How does an antibody grip a surface where oily, aromatic side chains lie among acidic ones? It has to cover the former while leaving the charges of the latter either in water or suitably paired. That is the problem posed by this site on a Knr4/Smi1-like domain-containing protein from Flavobacteriaceae.

Target sequence: MRIKAINKGDYAKTLSFQEFLGFKLPNDYFNFLVDNDGATIDEGYFYVKGLEDYILLEIFYGIEKCIKIHKEFKDDLPAESLIIGRDFGGGMILLVTVENDDFSKGIYYYDHSHFFEASNSENNTYFICNTFNEFIDILRDTILG

Starting antibody Fv: VH: QVQLQESGPGLVKPSETLSLTCTVSGFSVSRSNWHWVRQAPGKGLEWLGVINGNGSTIYNTPFTSRLTISVDTSKNQFSLKLSSVTAADTAVYYCARQREYYLLHWGQGTLVTVSS VL: EIVLTQSPDFQSVTPKEKVTITCRASQSVYGVLHWYQQKPDQSPKLLIKFAKILQSGIPSRFSGSGSGTDFTLTINSLEAEDAATYYCQQSLSYPITFGQGTKLEIK

The predicted pose of the binder on its target:
Amino acid sequence: MRIKAINKGDYAKTLSFQEFLGFKLPNDYFNFLVDNDGATIDEGYFYVKGLEDYILLEIFYGIEKCIKIHKEFKDDLPAESLIIGRDFGGGMILLVTVENDDFSKGIYYYDHSHFFEASNSENNTYFICNTFNEFIDILRDTILG
Amino acid sequence: QVQLQESGPGLVKPSETLSLTCTVSGFSVSRSNWHWVRQAPGKGLEWLGVINGNGSTIYNTPFTSRLTISVDTSKNQFSLKLSSVTAADTAVYYCARQREYYLLHWGQGTLVTVSS
Amino acid sequence: EIVLTQSPDFQSVTPKEKVTITCRASQSVYGVLHWYQQKPDQSPKLLIKFAKILQSGIPSRFSGSGSGTDFTLTINSLEAEDAATYYCQQSLSYPITFGQGTKLEIK
């Protein structure tokens, strides 16, 4: 499995992103952004237990896209969380950075069709794993075909 | 259980308008994306277009001037109109329901023959 | 427009043999490539989604492989009921396109 950076990141830009969010990013995701301001993953399959199905990741968003998506979705997201990517099927990857009453810290799949977004009334959020690096390991270790 | 059924005239004269309806049961037409696909006798599958529950459409390029796809939420149906038909439009026409950009549920198909 | 080219157009096969069908895209579709089976006088049926994911209810003798431009559908230990025409389809970009089809017949 190969991760391909869209743009080289930098520490100052990632720190400014954290200031925009108003909360700290987990160290592993922060360090990823310092090296990868957006990334694609070759054959990034992962299993979602709550769906009992596999998903194919399209992209991890760069900082500028993360900011744009965050402004669009922040009122619908758990506190201190952000959308960090999407799959080819119209879902999104959610990073929850602190535990709260409704969510443990971790990586979640948000099953949301973007073509008829307004027609999806259920909260279809599924836990994947505890950390960003663990998610990267899942993408590396999920071999189909 | 989602079911789709195409209906409409099986014979259409050249230069007239081909009109088909897909009746959906087991799922609300407003909650998915709906496709038309056709297959000329002995030939492969040809994508015509898609409509969402809000009435937004995307058509395959050769059909943009002749094709209209519409949705009727009160009857739980979506429809196809293809104007100015010729013998080249003779085909089995399928309606289909999209899931995650693949076509999961298909109608049985209906043959439309364009002949004088 | 992304053109999908399948190979072969036709294949006559003995039961229990392994069959491979290929689909080549004119440009990368990443993994956004799906396989359908169409039996005579029936509608198409989804077999494989996103290149490699077996659809629920499809026998495990069917598998998909590939990424980018080159894709393969494999049927291990062919059964008589697998006589059909097989289509690949991409949905990376509009217009959605299908391959021309591969017809399998059982001897």

Nothing here is measured in a lab: both structures and outcomes are computed. Binder residues are marked HC (heavy chain) or LC (light chain) and numbered sequentially along each chain, while unmarked residues belong to the target. Each step mutates the current lead, the best design so far, and is compared with it.

## Step 1: Acids in CDR-L1

If we make LC Y30D and LC V32E, do we lose affinity? Yes, predicted affinity falls sharply. Both original side chains lie against the target's F88, and the variant cannot be placed reliably on the target. Two carboxylates probably make poor neighbours for a phenyl ring on an already acidic surface. The starting design remains the current lead.

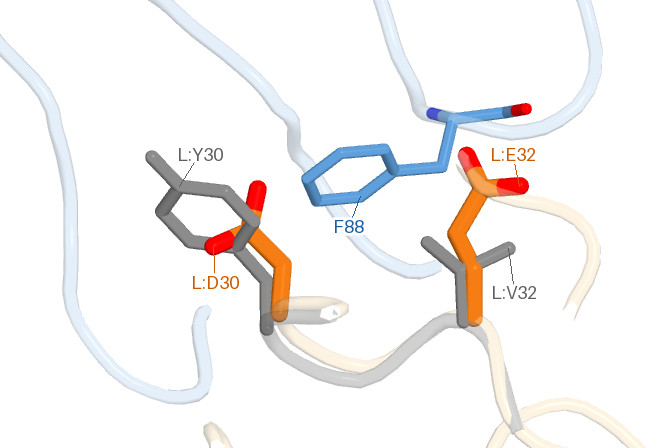
LC Y30D and LC V32E are laid onto the earlier pose beside F88, with old side chains gray, new ones orange and target residues blue. These views use one predicted model apiece and draw its polar contacts as dashes; the text goes by what most predictions agree on, which may be fewer bonds.

## Step 2: A pair in CDR-L2

Is binding impaired by LC F50H with LC K52V? Yes, predicted binding is badly impaired, and we keep neither. LC F50 contacts L56, F88 and G89 and makes a backbone hydrogen bond to Y45. LC K52 forms a salt bridge with E43, rests against Y45 and L144, and hydrogen-bonds to the L144 backbone. The variant has no trustworthy pose, though losing both a hydrophobic ring and a charge pair could explain the drop.

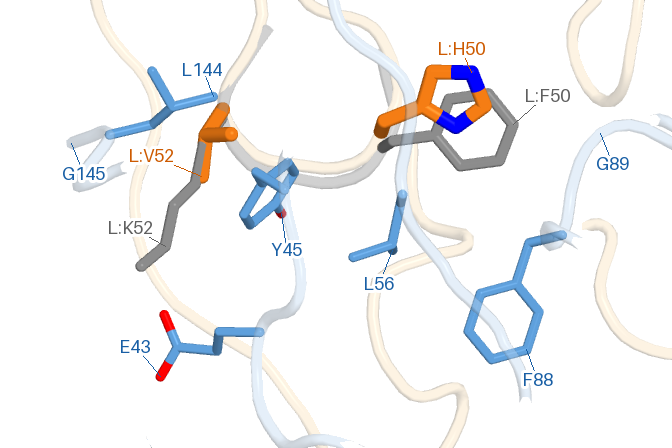
LC F50H and LC K52V are overlaid on the earlier pose among E43, Y45, L56, F88 and L144.

## Step 3: The first loop of each chain

Does combining HC R31Q with LC Y30L enhance binding? No, predicted binding is essentially unaltered, so the current lead stands. HC R31 only grazes S121, whereas the glutamine settles against E117. Leucine at LC 30 keeps the tyrosine's contact with F88, suggesting that this contact does not require an aromatic ring.

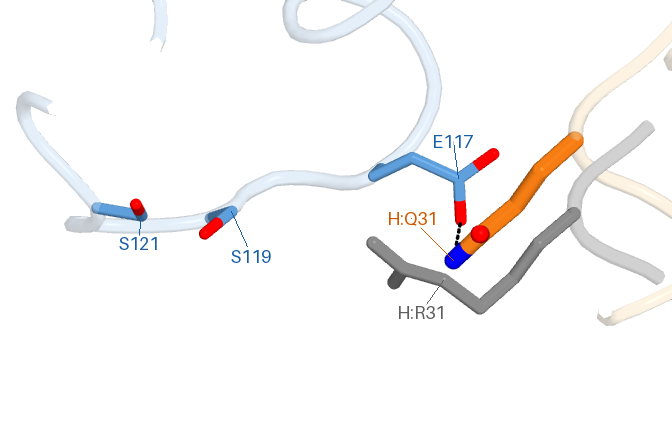
HC R31Q is shown with E117, S119 and S121.

## Step 4: Threonine in CDR-H3

Does HC E100T reduce how well the binder holds on? Yes, the modelled hold is greatly reduced, and the glutamate stays. HC E100 touches G89 but sits near the like-charged D111, so removing its charge might look helpful. Yet the threonine variant finds no dependable position on the target. A short, beta-branched side chain may lack the reach or shape needed here.

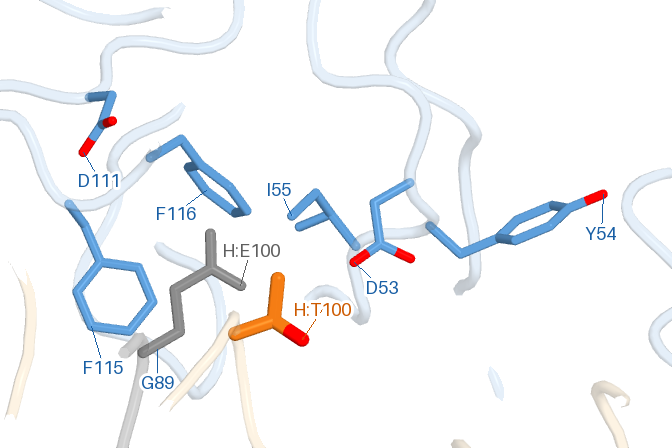
HC E100T is shown with I55, G89, D111, F115 and F116.

## Step 5: Tryptophan in CDR-L2

Does LC A51W make this binder stickier? No, it is predicted to be far less sticky, and we set it aside. The alanine just brushes Y45, and with tryptophan the binding arrangement becomes uncertain. The large ring plausibly crowds the loop: a light contact need not mean there is room to fill.

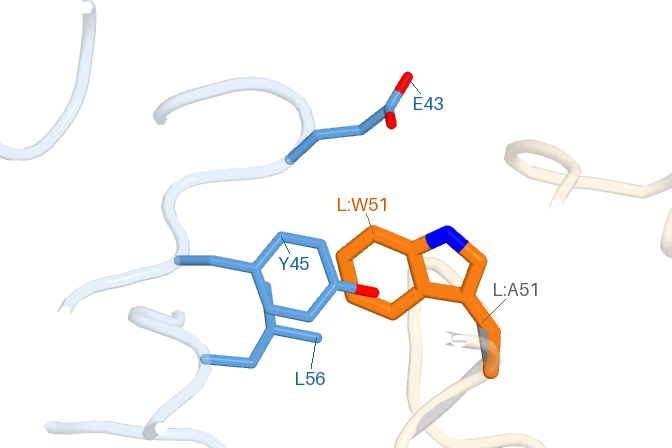
LC A51W is overlaid on the earlier pose near E43, Y45 and L56.

## Step 6: CDR-H1 and CDR-H2

If we make HC S30N and HC N52G, do we lose affinity? No, computed affinity is about the same, and the current lead is unchanged. HC S30 has no steady partner, and its replacement merely skims A118. HC N52 leans on F115, while the glycine makes only a faint contact with F116. That asparagine therefore seems dispensable, at least in this pairing.

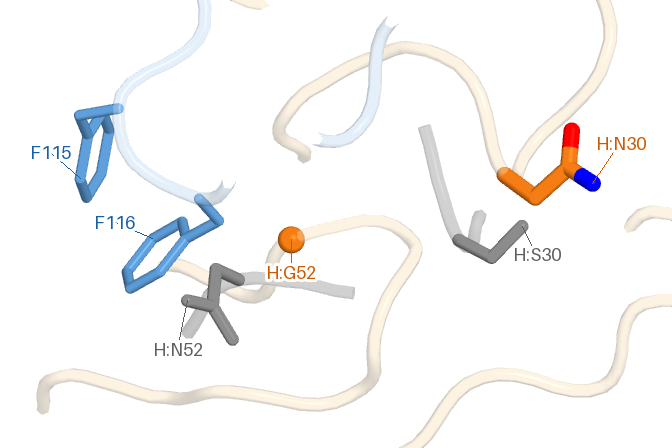
HC S30N and HC N52G are shown with F115 and F116.

## Step 7: LC positions 30 and 53

Is binding impaired by LC Y30T with LC I53W? Yes, the prediction is a severe impairment, so both are dropped. LC Y30 lies against F88, and LC I53 against Y45 and Y54. The variant's contacts cannot be read with confidence. Threonine may cover F88 poorly, or tryptophan may fit badly against the target's tyrosines, but this step cannot separate the two.

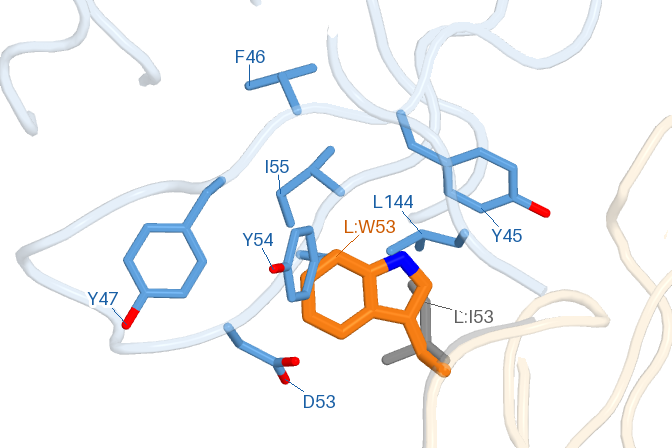
LC I53W is overlaid on the earlier pose near Y45, D53, Y54 and L144.

## Step 8: The same positions again

Does LC Y30F with LC I53V enhance binding? No, it greatly reduces predicted binding, and neither is kept. The mutations remove just a hydroxyl from the residue beside F88 and a methyl from the one beside Y45 and Y54, yet no reliable pose remains. The contacts do not explain so large an effect.

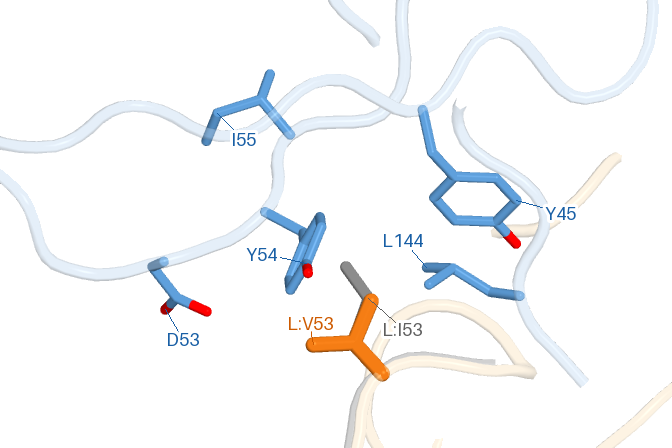
LC I53V is shown with Y45, D53, Y54, I55 and L144.

## Step 9: CDR-H1 and CDR-L2

May I ask whether HC N33G with LC K52V loosens the binder's hold? Yes, the predicted hold is reduced, so the starting design still leads. The glycine gives up the asparagine's contact with F115. The valine touches Y45, L144 and G145, but lacks the lysine's salt bridge to E43 and hydrogen bond to L144.

The pose also shifts. HC F27 and HC R97 reach E117, HC R97 bonds to the F115 backbone, HC E100 moves clear of D111, and LC F50 loses F88. The losses apparently outweigh the gains, though neither mutation can be blamed alone.

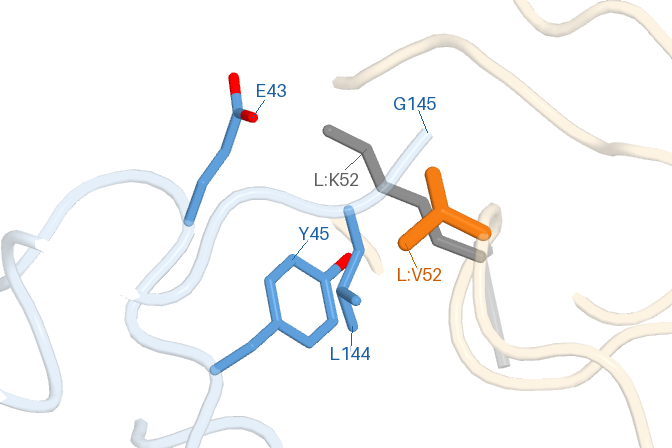
LC K52V is shown with E43, Y45, L144 and G145.

## Step 10: Aromatics in CDR-L2

Do LC F50Y and LC I53F make the binder stickier? No, it is expected to be much less sticky, and both are discarded. The original residues cover a patch that includes Y45, Y54, L56 and F88, and the variant has no convincing placement. This patch may leave little room for an added hydroxyl or a bulkier ring.

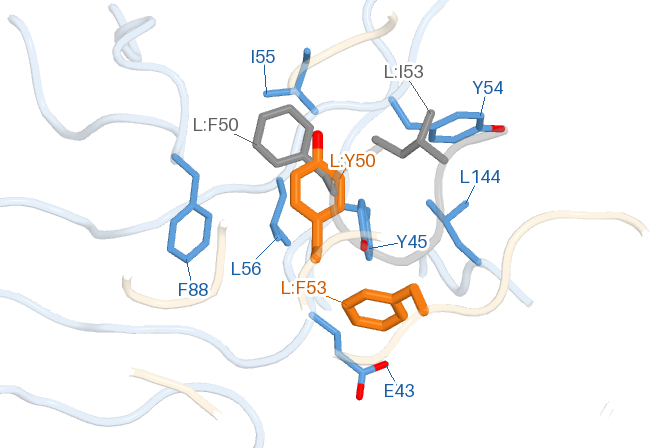
LC F50Y and LC I53F are shown with Y45, Y54, L56 and F88.

## Step 11: Methionine in CDR-H3

If we make HC E100M, do we lose affinity? No, we gain predicted affinity, and this variant becomes the current lead. Methionine keeps the G89 contact, adds I55 and F116, and removes the negative charge near D111. Threonine also removes that charge but fares badly, so a long, flexible side chain probably matters more than neutrality alone.

A shift in pose may contribute too. HC F27 meets E117, and HC R97 gains a salt bridge to E117 and a hydrogen bond to the F115 backbone. Meanwhile HC N33 leaves F115, and LC K52 loses its hydrogen bond to L144.

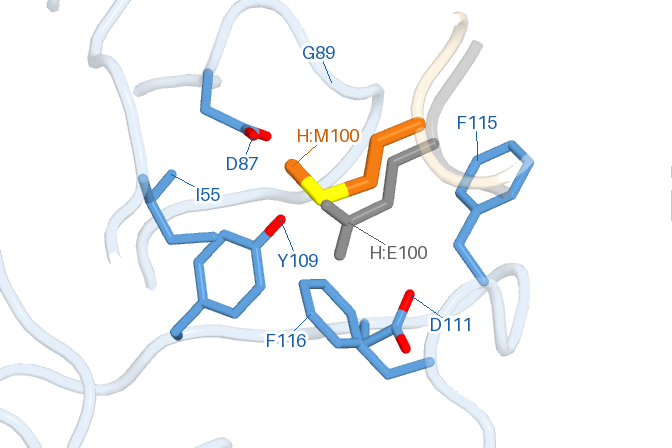
HC E100M is shown with I55, G89, D111, F115 and F116.

## Step 12: CDR-H3 and CDR-L1

Is binding impaired by HC M100G with LC G31R? Yes, modelled binding is heavily impaired, so we stay with the methionine design. HC M100 reaches I55, G89 and F116, while LC G31 lightly touches L56. Without a dependable pose, we can only infer that glycine leaves a gap, that arginine crowds L56, or both.

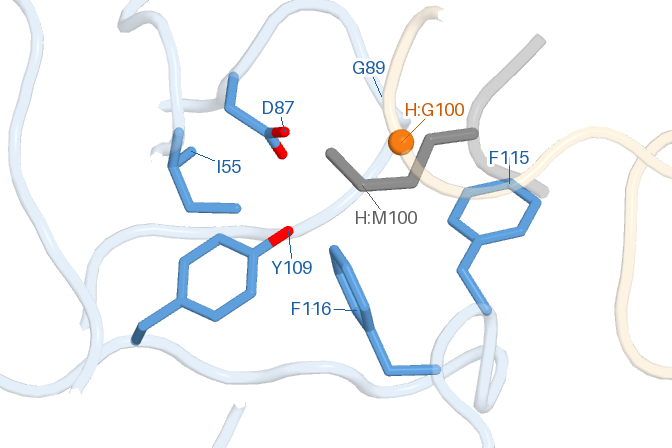
HC M100G is shown with I55, G89, F115 and F116.

## Step 13: The third loop of each chain

Does HC Y101I with LC S93K enhance binding? Yes, it enhances predicted binding, and both join the current lead. HC Y101 contacts F88 and G89, whereas the isoleucine retains only G89. LC 93 has no steady contact as either serine or lysine. These contacts do not explain the gain, although extra positive charge might suit the acidic target from a distance.

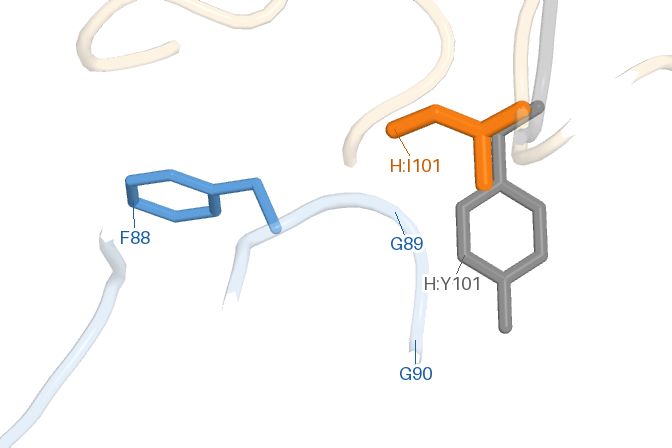
HC Y101I is shown with F88, G89 and G90.

## Step 14: A charge on each chain

Does HC M100E with LC Y30R reduce the binder's hold? No, the predicted hold becomes firmer, and both are carried forward. Like the tyrosine, LC R30 lies against F88, but it also forms a salt bridge with D42 and hydrogen bonds to the backbones of I41 and E58. Arginine's hydrocarbon stem and charged tip appear to match this mixed surface.

The restored HC E100 keeps G89 and F116, loses the methionine's contacts with I55 and F115, and sits near the like-charged D87. Elsewhere, HC I101 gains F88, HC F27 leaves E117, and HC R31 and HC R97 lose hydrogen bonds to the backbones of S119 and F115, respectively. The arginine's new bonds may outweigh these costs, but the result belongs to the pair.

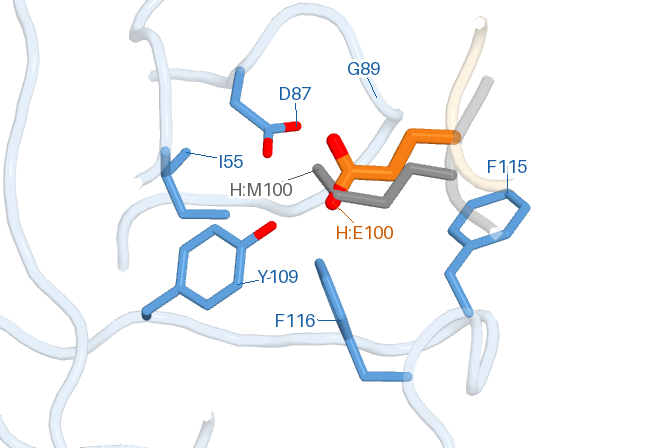
HC M100E is shown with I55, D87, G89, F115 and F116.

## What this target asks of a binder

The best design overall differs from the start by HC Y101I, LC Y30R and LC S93K. It is predicted to bind far better, with a confidently modelled interface.

Its sequence is: VH: QVQLQESGPGLVKPSETLSLTCTVSGFSVSRSNWHWVRQAPGKGLEWLGVINGNGSTIYNTPFTSRLTISVDTSKNQFSLKLSSVTAADTAVYYCARQREIYLLHWGQGTLVTVSS VL: EIVLTQSPDFQSVTPKEKVTITCRASQSVRGVLHWYQQKPDQSPKLLIKFAKILQSGIPSRFSGSGSGTDFTLTINSLEAEDAATYYCQQSLKYPITFGQGTKLEIK

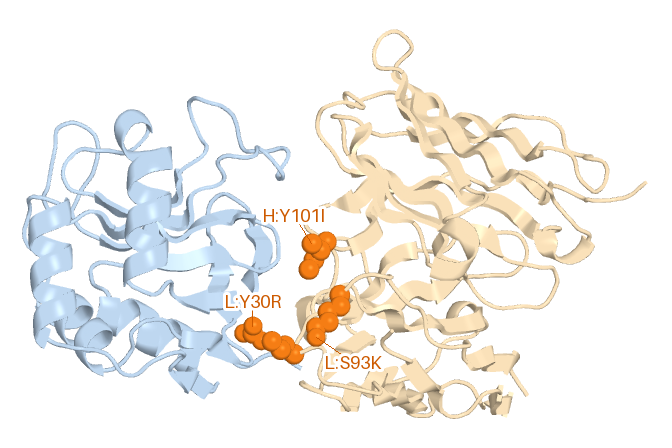
The whole final complex shows the target in pale blue, the binder in pale orange and the side chains that differ from the start as orange spheres.

The predictions favor nonpolar cover around F88, supplied by LC V32, LC F50, LC L92, HC I101 and the stem of LC R30, with LC I53 against Y45 and Y54. They also favor positive partners for the surrounding acids: LC R30 for D42, LC K49 for D53 and LC K52 for E43. In CDR-H3, HC R99 bonds to the F115 backbone and rests on F116, and HC 100 does best with a long side chain, either glutamate or methionine.

The predictions argue against short residues at HC 100 and a bulky one at LC 51. They also disfavor acids at LC 30 and LC 32 and the replacements tried at LC 50, LC 52 and LC 53, although that evidence comes only from paired mutations.